Mutating a minibinder against a Pantoea tail fiber assembly protein

The target is a tail fiber assembly protein from Pantoea, possibly a single domain of it.

Target sequence: MKIYYSLNSQGFYPEEMFDDYKAAGSLPDDLNEISQKKYEAFFNPPEGYGAVFDEKGPRITKLPGIDHIAVAENQRQIRLAEIGPATSTLQTKLLMGRKLTAEESSKLNSWMDYSDQLNELDISGAPEISWPDKPQEKSPH

Starting binder sequence: SNLPKKYIVEAKVYLGNLVEEYSKEFDTEEEAEKEARRVLKELKEEYENSIYPAEINVYIEDPFGGIKFIKDQ

All structures and binding effects described here come from computation, and none is an experimental measurement.

Trial 1. What does D62N+F64M+I67L do to the starting design? Prediction: it ranks far lower and is dropped. Originally, binder Asp62 hydrogen-bonds to target Tyr21, while its loop neighbour Phe64 rests on target Met17, Asp20 and Tyr21. Binder Ile67 pairs backbones with target Phe12 and lies against that ring and Phe43. The variant cannot be placed reliably, so the responsible mutation is unclear.

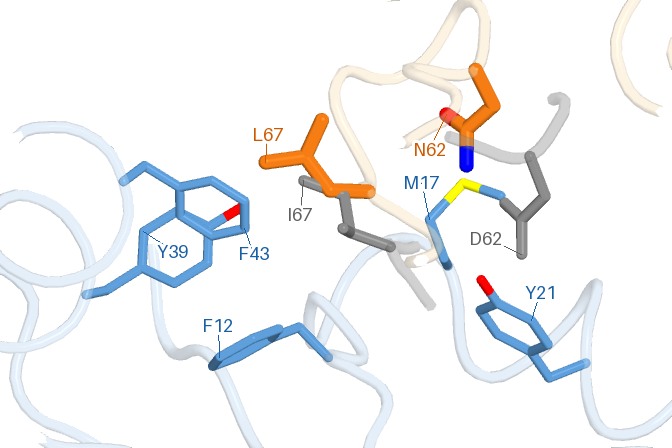
I67L and D62N near target Phe12, Tyr21 and Phe43, with old side chains gray, new ones orange and target residues blue. Throughout, dashed lines are the polar contacts of just the one model drawn; the text counts only contacts that most of the models share.

Trial 2. How does K12V+D62I+F64W+I67V fare? Prediction: the calculation strongly disfavors it, and the starting design stays. Binder Lys12 only grazed target Phe43. Isoleucine at 62 cannot make the side-chain hydrogen bond to target Tyr21, tryptophan enlarges 64, and valine shortens 67. Any of these could matter, but again there is no trustworthy pose.

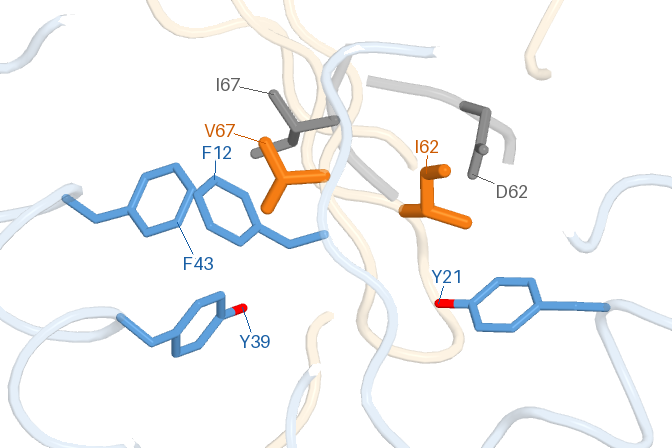
I67V and D62I with target Phe12, Tyr21, Tyr39 and Phe43.

Trial 3. What follows from E45K, a charge reversal in the binder's helix? Prediction: it is neutral and is not kept. Neither glutamate nor lysine makes lasting contact with the target, which probably explains the indifference.

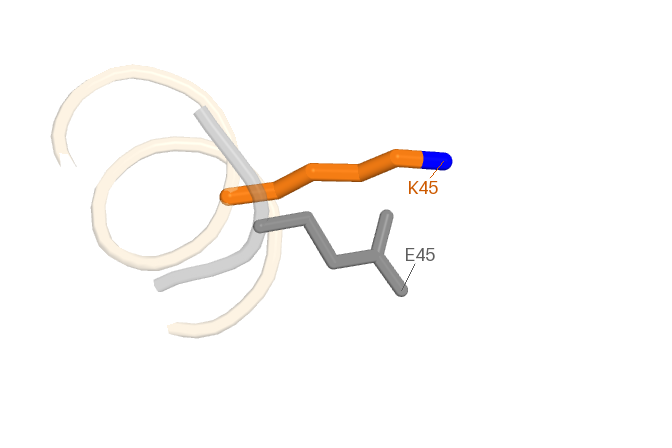
E45K, with no target residue close enough to draw.

Trial 4. What is the effect of Y47W+Y59I+D62E? Prediction: it scores far below the starting design and is discarded. Binder Tyr47, in the helix, had no stable target contact, whereas Tyr59, on a strand, lay against target Phe43. Isoleucine removes that aromatic ring, and glutamate lengthens the side chain that bonded to target Tyr21. The pose is too uncertain to separate these effects.

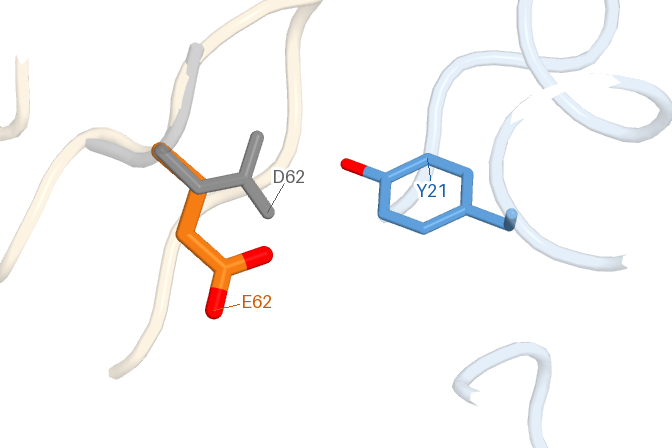
D62E beside target Tyr21, with the variant overlaid on the earlier design's pose.

Trial 5. How does G16Q+N17D+Y52I, all in binder loops, compare? Prediction: it ranks higher and becomes the best design so far. Gln16 settles against target Ile66, which glycine only brushed. Binder residue 52 moves from Ile66 to target Val71, and Asp17 loses asparagine's faint touch on Val71. Binder Ile51 also reaches Val71, and Phe64 reaches target Ala24. The added nonpolar packing may help, though no single mutation can be credited.

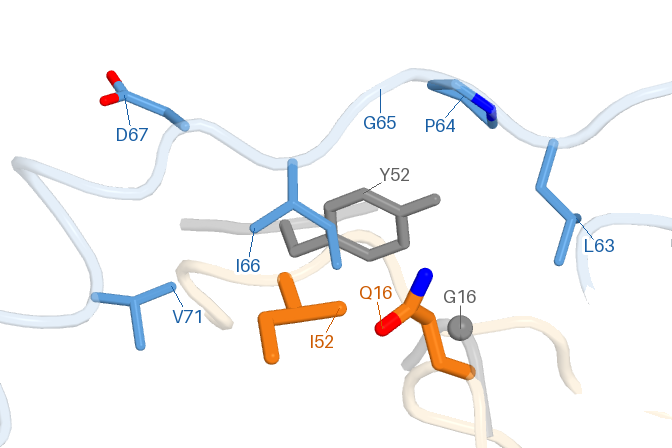
Y52I and G16Q near target Ile66, Val71 and their neighbours.

Trial 6. What happens with I51A? Prediction: it is deleterious, so Ile51 stays. From its binder loop, isoleucine covers target Ala70, Val71 and Asn74, while alanine reaches only Ala70. Binder Tyr59 picks up contact with target Phe43, apparently too little to offset the lost packing.

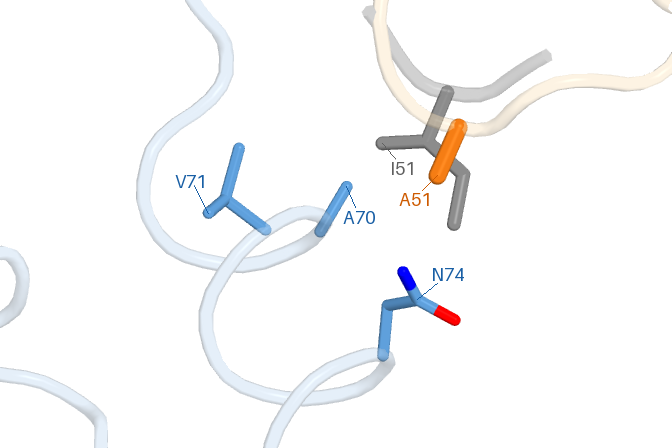
I51A with target Ala70, Val71 and Asn74.

Trial 7. What about I51L at the same position? Prediction: it ranks about level with the best design so far and is not adopted. Leucine retains only the contact with target Asn74. Side-chain bulk may matter more than exact partners in this design, but the contacts alone do not explain why leucine outdoes alanine.

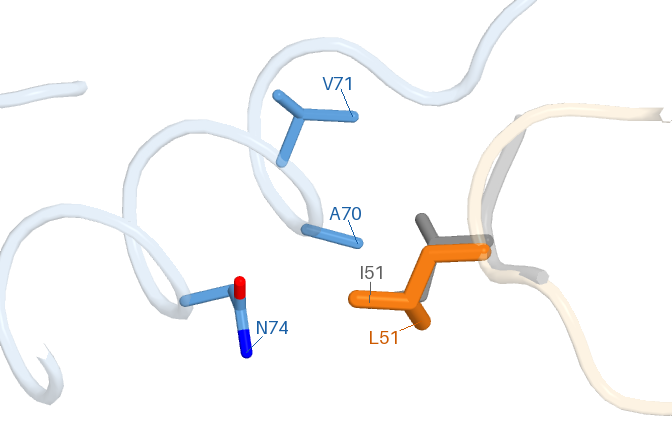
I51L with target Ala70, Val71 and Asn74.

Trial 8. Does D17N, restoring the binder's original asparagine, matter? Prediction: predicted affinity is essentially unchanged, and Asp17 remains. Neither side chain engages the target steadily, suggesting that the gain in trial 5 came from positions 16 or 52.

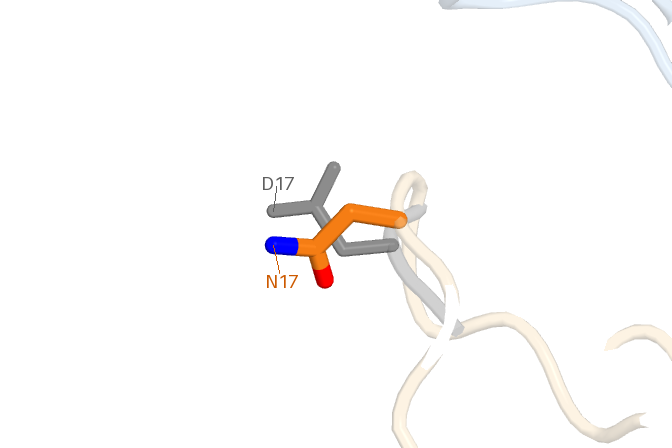
D17N, with no target residue within drawing range.

Trial 9. What does E55I do on the binder's third strand? Prediction: it is strongly favored by the calculation and becomes the best design so far. Glutamate only skimmed target Ala51 and Leu63, whereas isoleucine packs against Val52 on a target strand. A branched hydrophobic residue suits a strand and probably fits this nonpolar patch better than a charge.

Other contacts shift too. Binder Lys12 now hydrogen-bonds to the backbone of target Phe43, and binder Tyr14 lies on target Gly50 and Leu63. Binder Ile51 and Ile52 leave target Val71, and Phe64 leaves target Ala24.

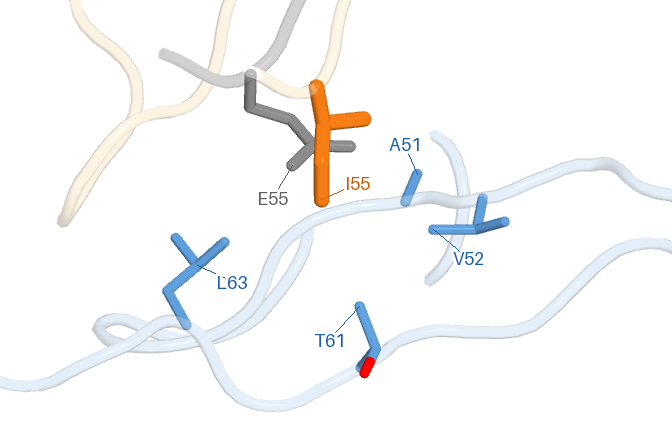
E55I with target Ala51, Val52, Thr61 and Leu63.

Trial 10. How does L15A+I55Y+F64R+K71Q perform? Prediction: predicted affinity is much lower, and the set is rejected. Binder Ala15 loses leucine's light touch on target Leu63 and Pro64. Tyr55 spreads from target Val52 onto Thr61 and Leu63, Arg64 keeps phenylalanine's partners, and Gln71 adds hydrogen bonding to target Gln10. These contacts do not account for the drop, although crowding at 55 or a charge against target Met17 and Tyr21 might.

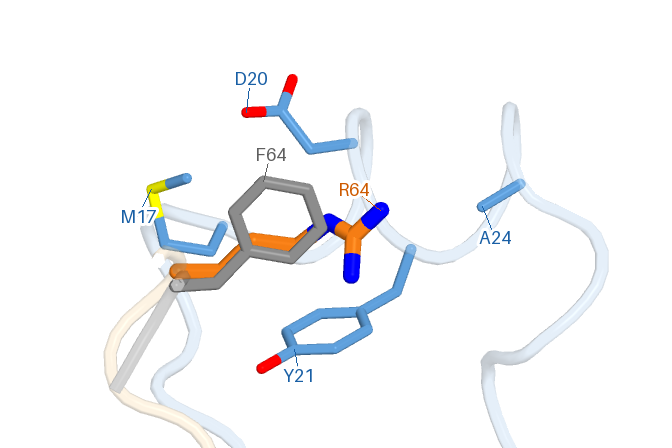
F64R with target Met17, Asp20, Tyr21 and Ala24.

Trial 11. What comes of N49Q+I51T+F64L+F69M? Prediction: it scores above the best design so far and replaces it. Binder positions 49 and 51 make no persistent target contact before or after. Leu64 keeps target Met17, Asp20 and Tyr21. Met69, on the binder's fourth strand, preserves backbone pairing with target Gln10 and packing on Phe42 and Phe53, while trading Phe12 for packing on Gln10. The more pliable side chains may fit better, but their contributions are not separated.

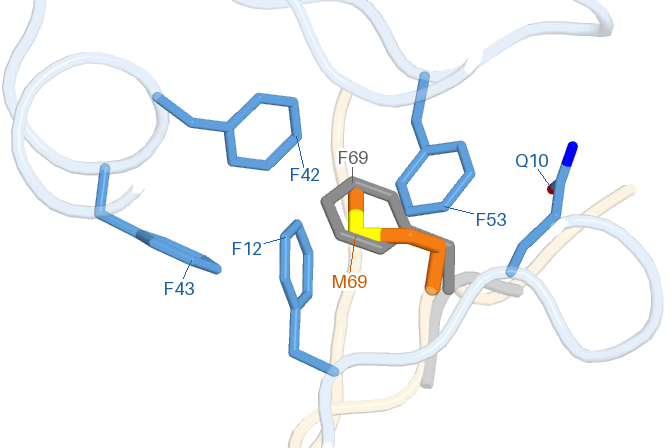
F69M with target Gln10, Phe12, Phe42, Phe43 and Phe53.

Trial 12. Where does K12E+L64F+K71R stand? Prediction: it ranks lower and is set aside. Binder Glu12 cannot donate lysine's hydrogen bond to the target Phe43 backbone. Arg71 still touches target Gln10 but bonds to the backbone of Asn8 instead of Phe53. Phe64 has the same partners as leucine, and binder Tyr14 loses target Pro45. The lost or redirected bonds are plausible causes.

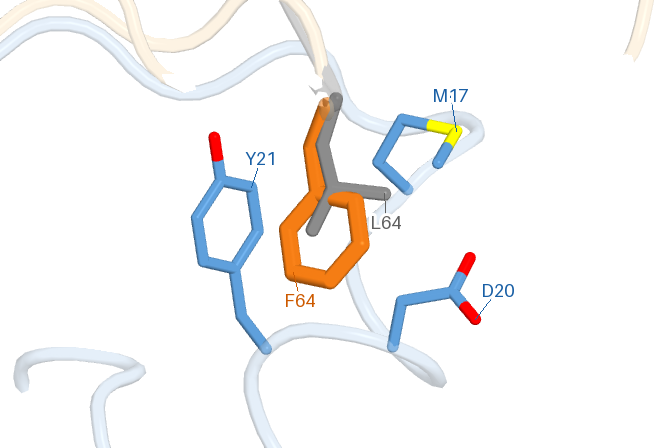
L64F with target Met17, Asp20 and Tyr21.

Trial 13. What is the result of Q16E+D62P+L64M+K71Y? Prediction: it is strongly deleterious and goes no further. Binder Glu16 touches target Ile66 but lacks glutamine's hydrogen bond to the Gly65 backbone. Pro62 loses target Tyr21, although the backbone of binder Gly65 gains a bond to it. Met64 keeps Tyr21 but exchanges target Met17 and Asp20 for Ala24, while Tyr71 retains lysine's contacts. Disruption around Tyr21 is a likely contributor.

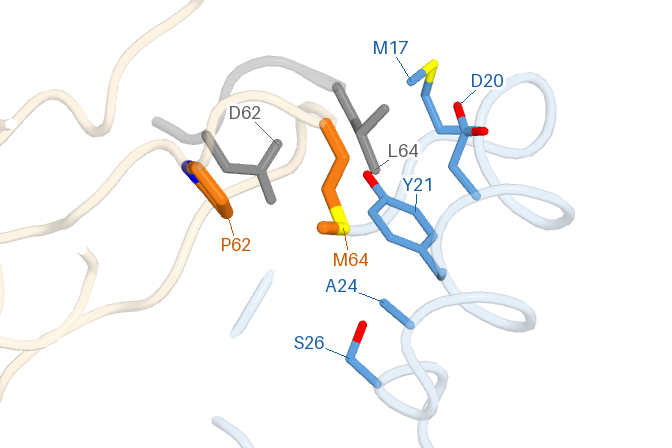
L64M and D62P with target Met17, Asp20, Tyr21, Ala24 and Ser26.

Trial 14. How does M69Y fare? Prediction: the calculation disfavors it, so Met69 stays. Tyrosine keeps methionine's contacts with target Gln10, Phe42 and Phe53. However, binder Lys71 switches from the backbone of target Phe53 to that of Asn8, and binder Tyr14 loses target Pro45. The rigid, polar-tipped ring may nudge the binder out of position.

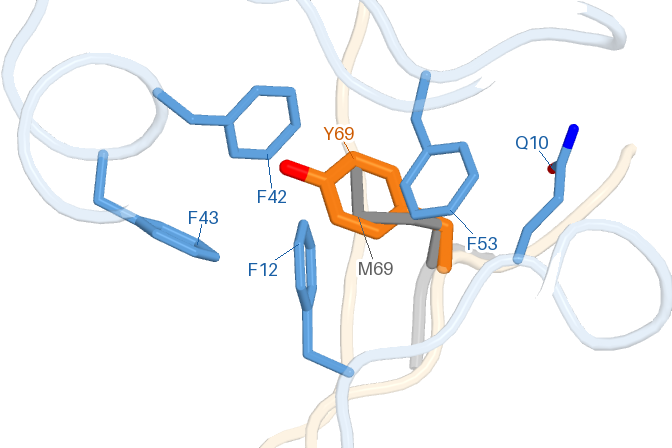
M69Y with target Gln10, Phe12, Phe42, Phe43 and Phe53.

Trial 15. And what of M69V? Prediction: it scores below the best design so far and is not kept. Valine maintains the backbone pairing with target Gln10, but its side chain reaches only Phe53. Binder Ile67 also loses its packing on target Phe12, though Gln16 gains target Pro64. Valine is probably too short to fill this aromatic site.

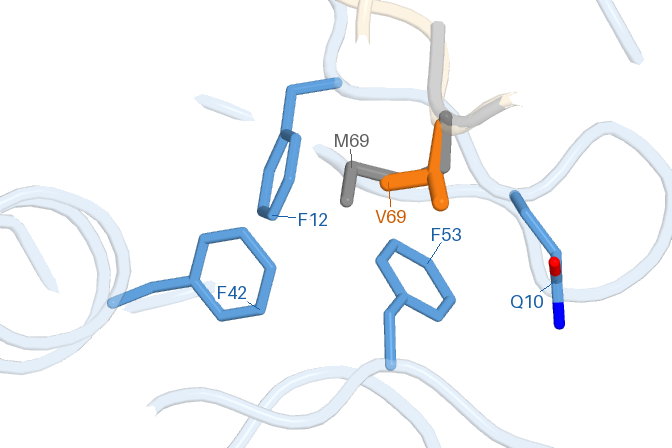
M69V with target Gln10, Phe12, Phe42 and Phe53.

Trial 16. What does L15F+I55P+K68R+K71Y do? Prediction: it ranks far lower and is dropped. Binder Phe15 loses leucine's slight contact with target Leu63 and Pro64, and Arg68, like lysine, only grazes target Ser9, Gln10 and Gly11. Tyr71 adds packing on target Phe53, and Pro55 touches target Leu63 as well as Val52. The contacts do not explain the fall, but proline lacks a backbone NH and may distort the binder's strand.

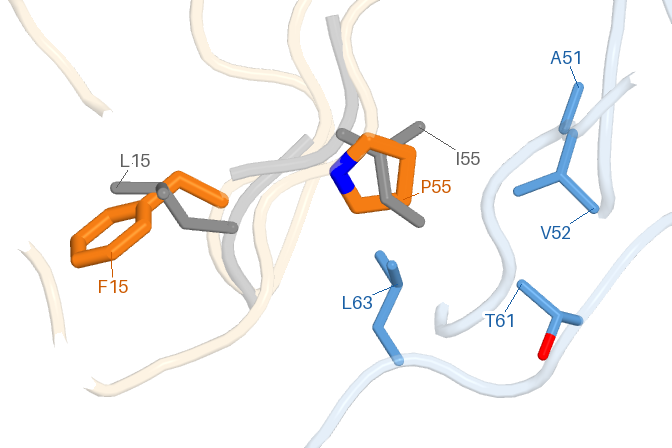
I55P and L15F with target Ala51, Val52, Thr61 and Leu63.

The best design overall comes from trial 11 and carries G16Q+N17D+N49Q+I51T+Y52I+E55I+F64L+F69M. It ranks far above the start, and its interface is predicted with confidence.

Final binder sequence: SNLPKKYIVEAKVYLQDLVEEYSKEFDTEEEAEKEARRVLKELKEEYEQSTIPAIINVYIEDPLGGIKMIKDQ

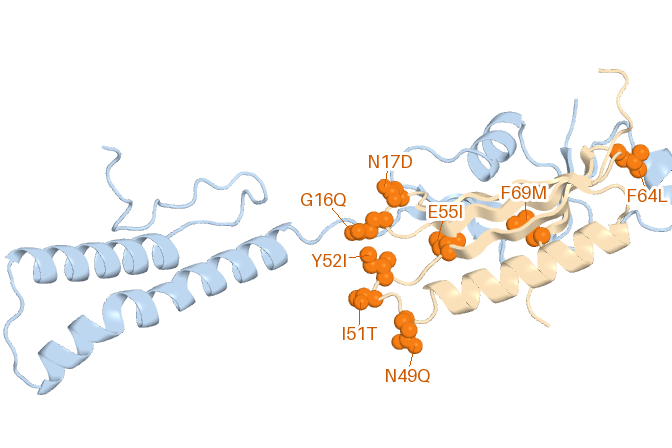
The final complex, with the target pale blue, the binder pale orange and side chains that differ from the start as orange spheres.

For this target, the predictions favor a binder strand that pairs with target Gln10 and Phe12 and covers the neighbouring phenylalanines. Binder Ile67 and Tyr59 meet target Phe43, and Met69 meets Phe42 and Phe53. A long, flexible hydrophobic residue at 69 is preferred to valine or tyrosine. The clearest single gain comes from isoleucine in place of glutamate at binder position 55, against target Val52.

Around target Tyr21, the favored arrangement has hydrogen bonds from binder Asp62 and the Gly66 backbone, with hydrophobic Leu64 alongside. Binder Tyr14 covers target Pro45, Gly50 and Leu63, while Lys12, Gln16, Asn57 and Lys71 offer polar side chains to the target's backbone.

The predictions argue for caution in replacing binder Asp62 or Lys71, putting proline or tyrosine at 55, or placing arginine at 64, although each was tested only alongside other mutations. The changes tried at binder positions 17 and 45, which lack steady target contact, make little predicted difference.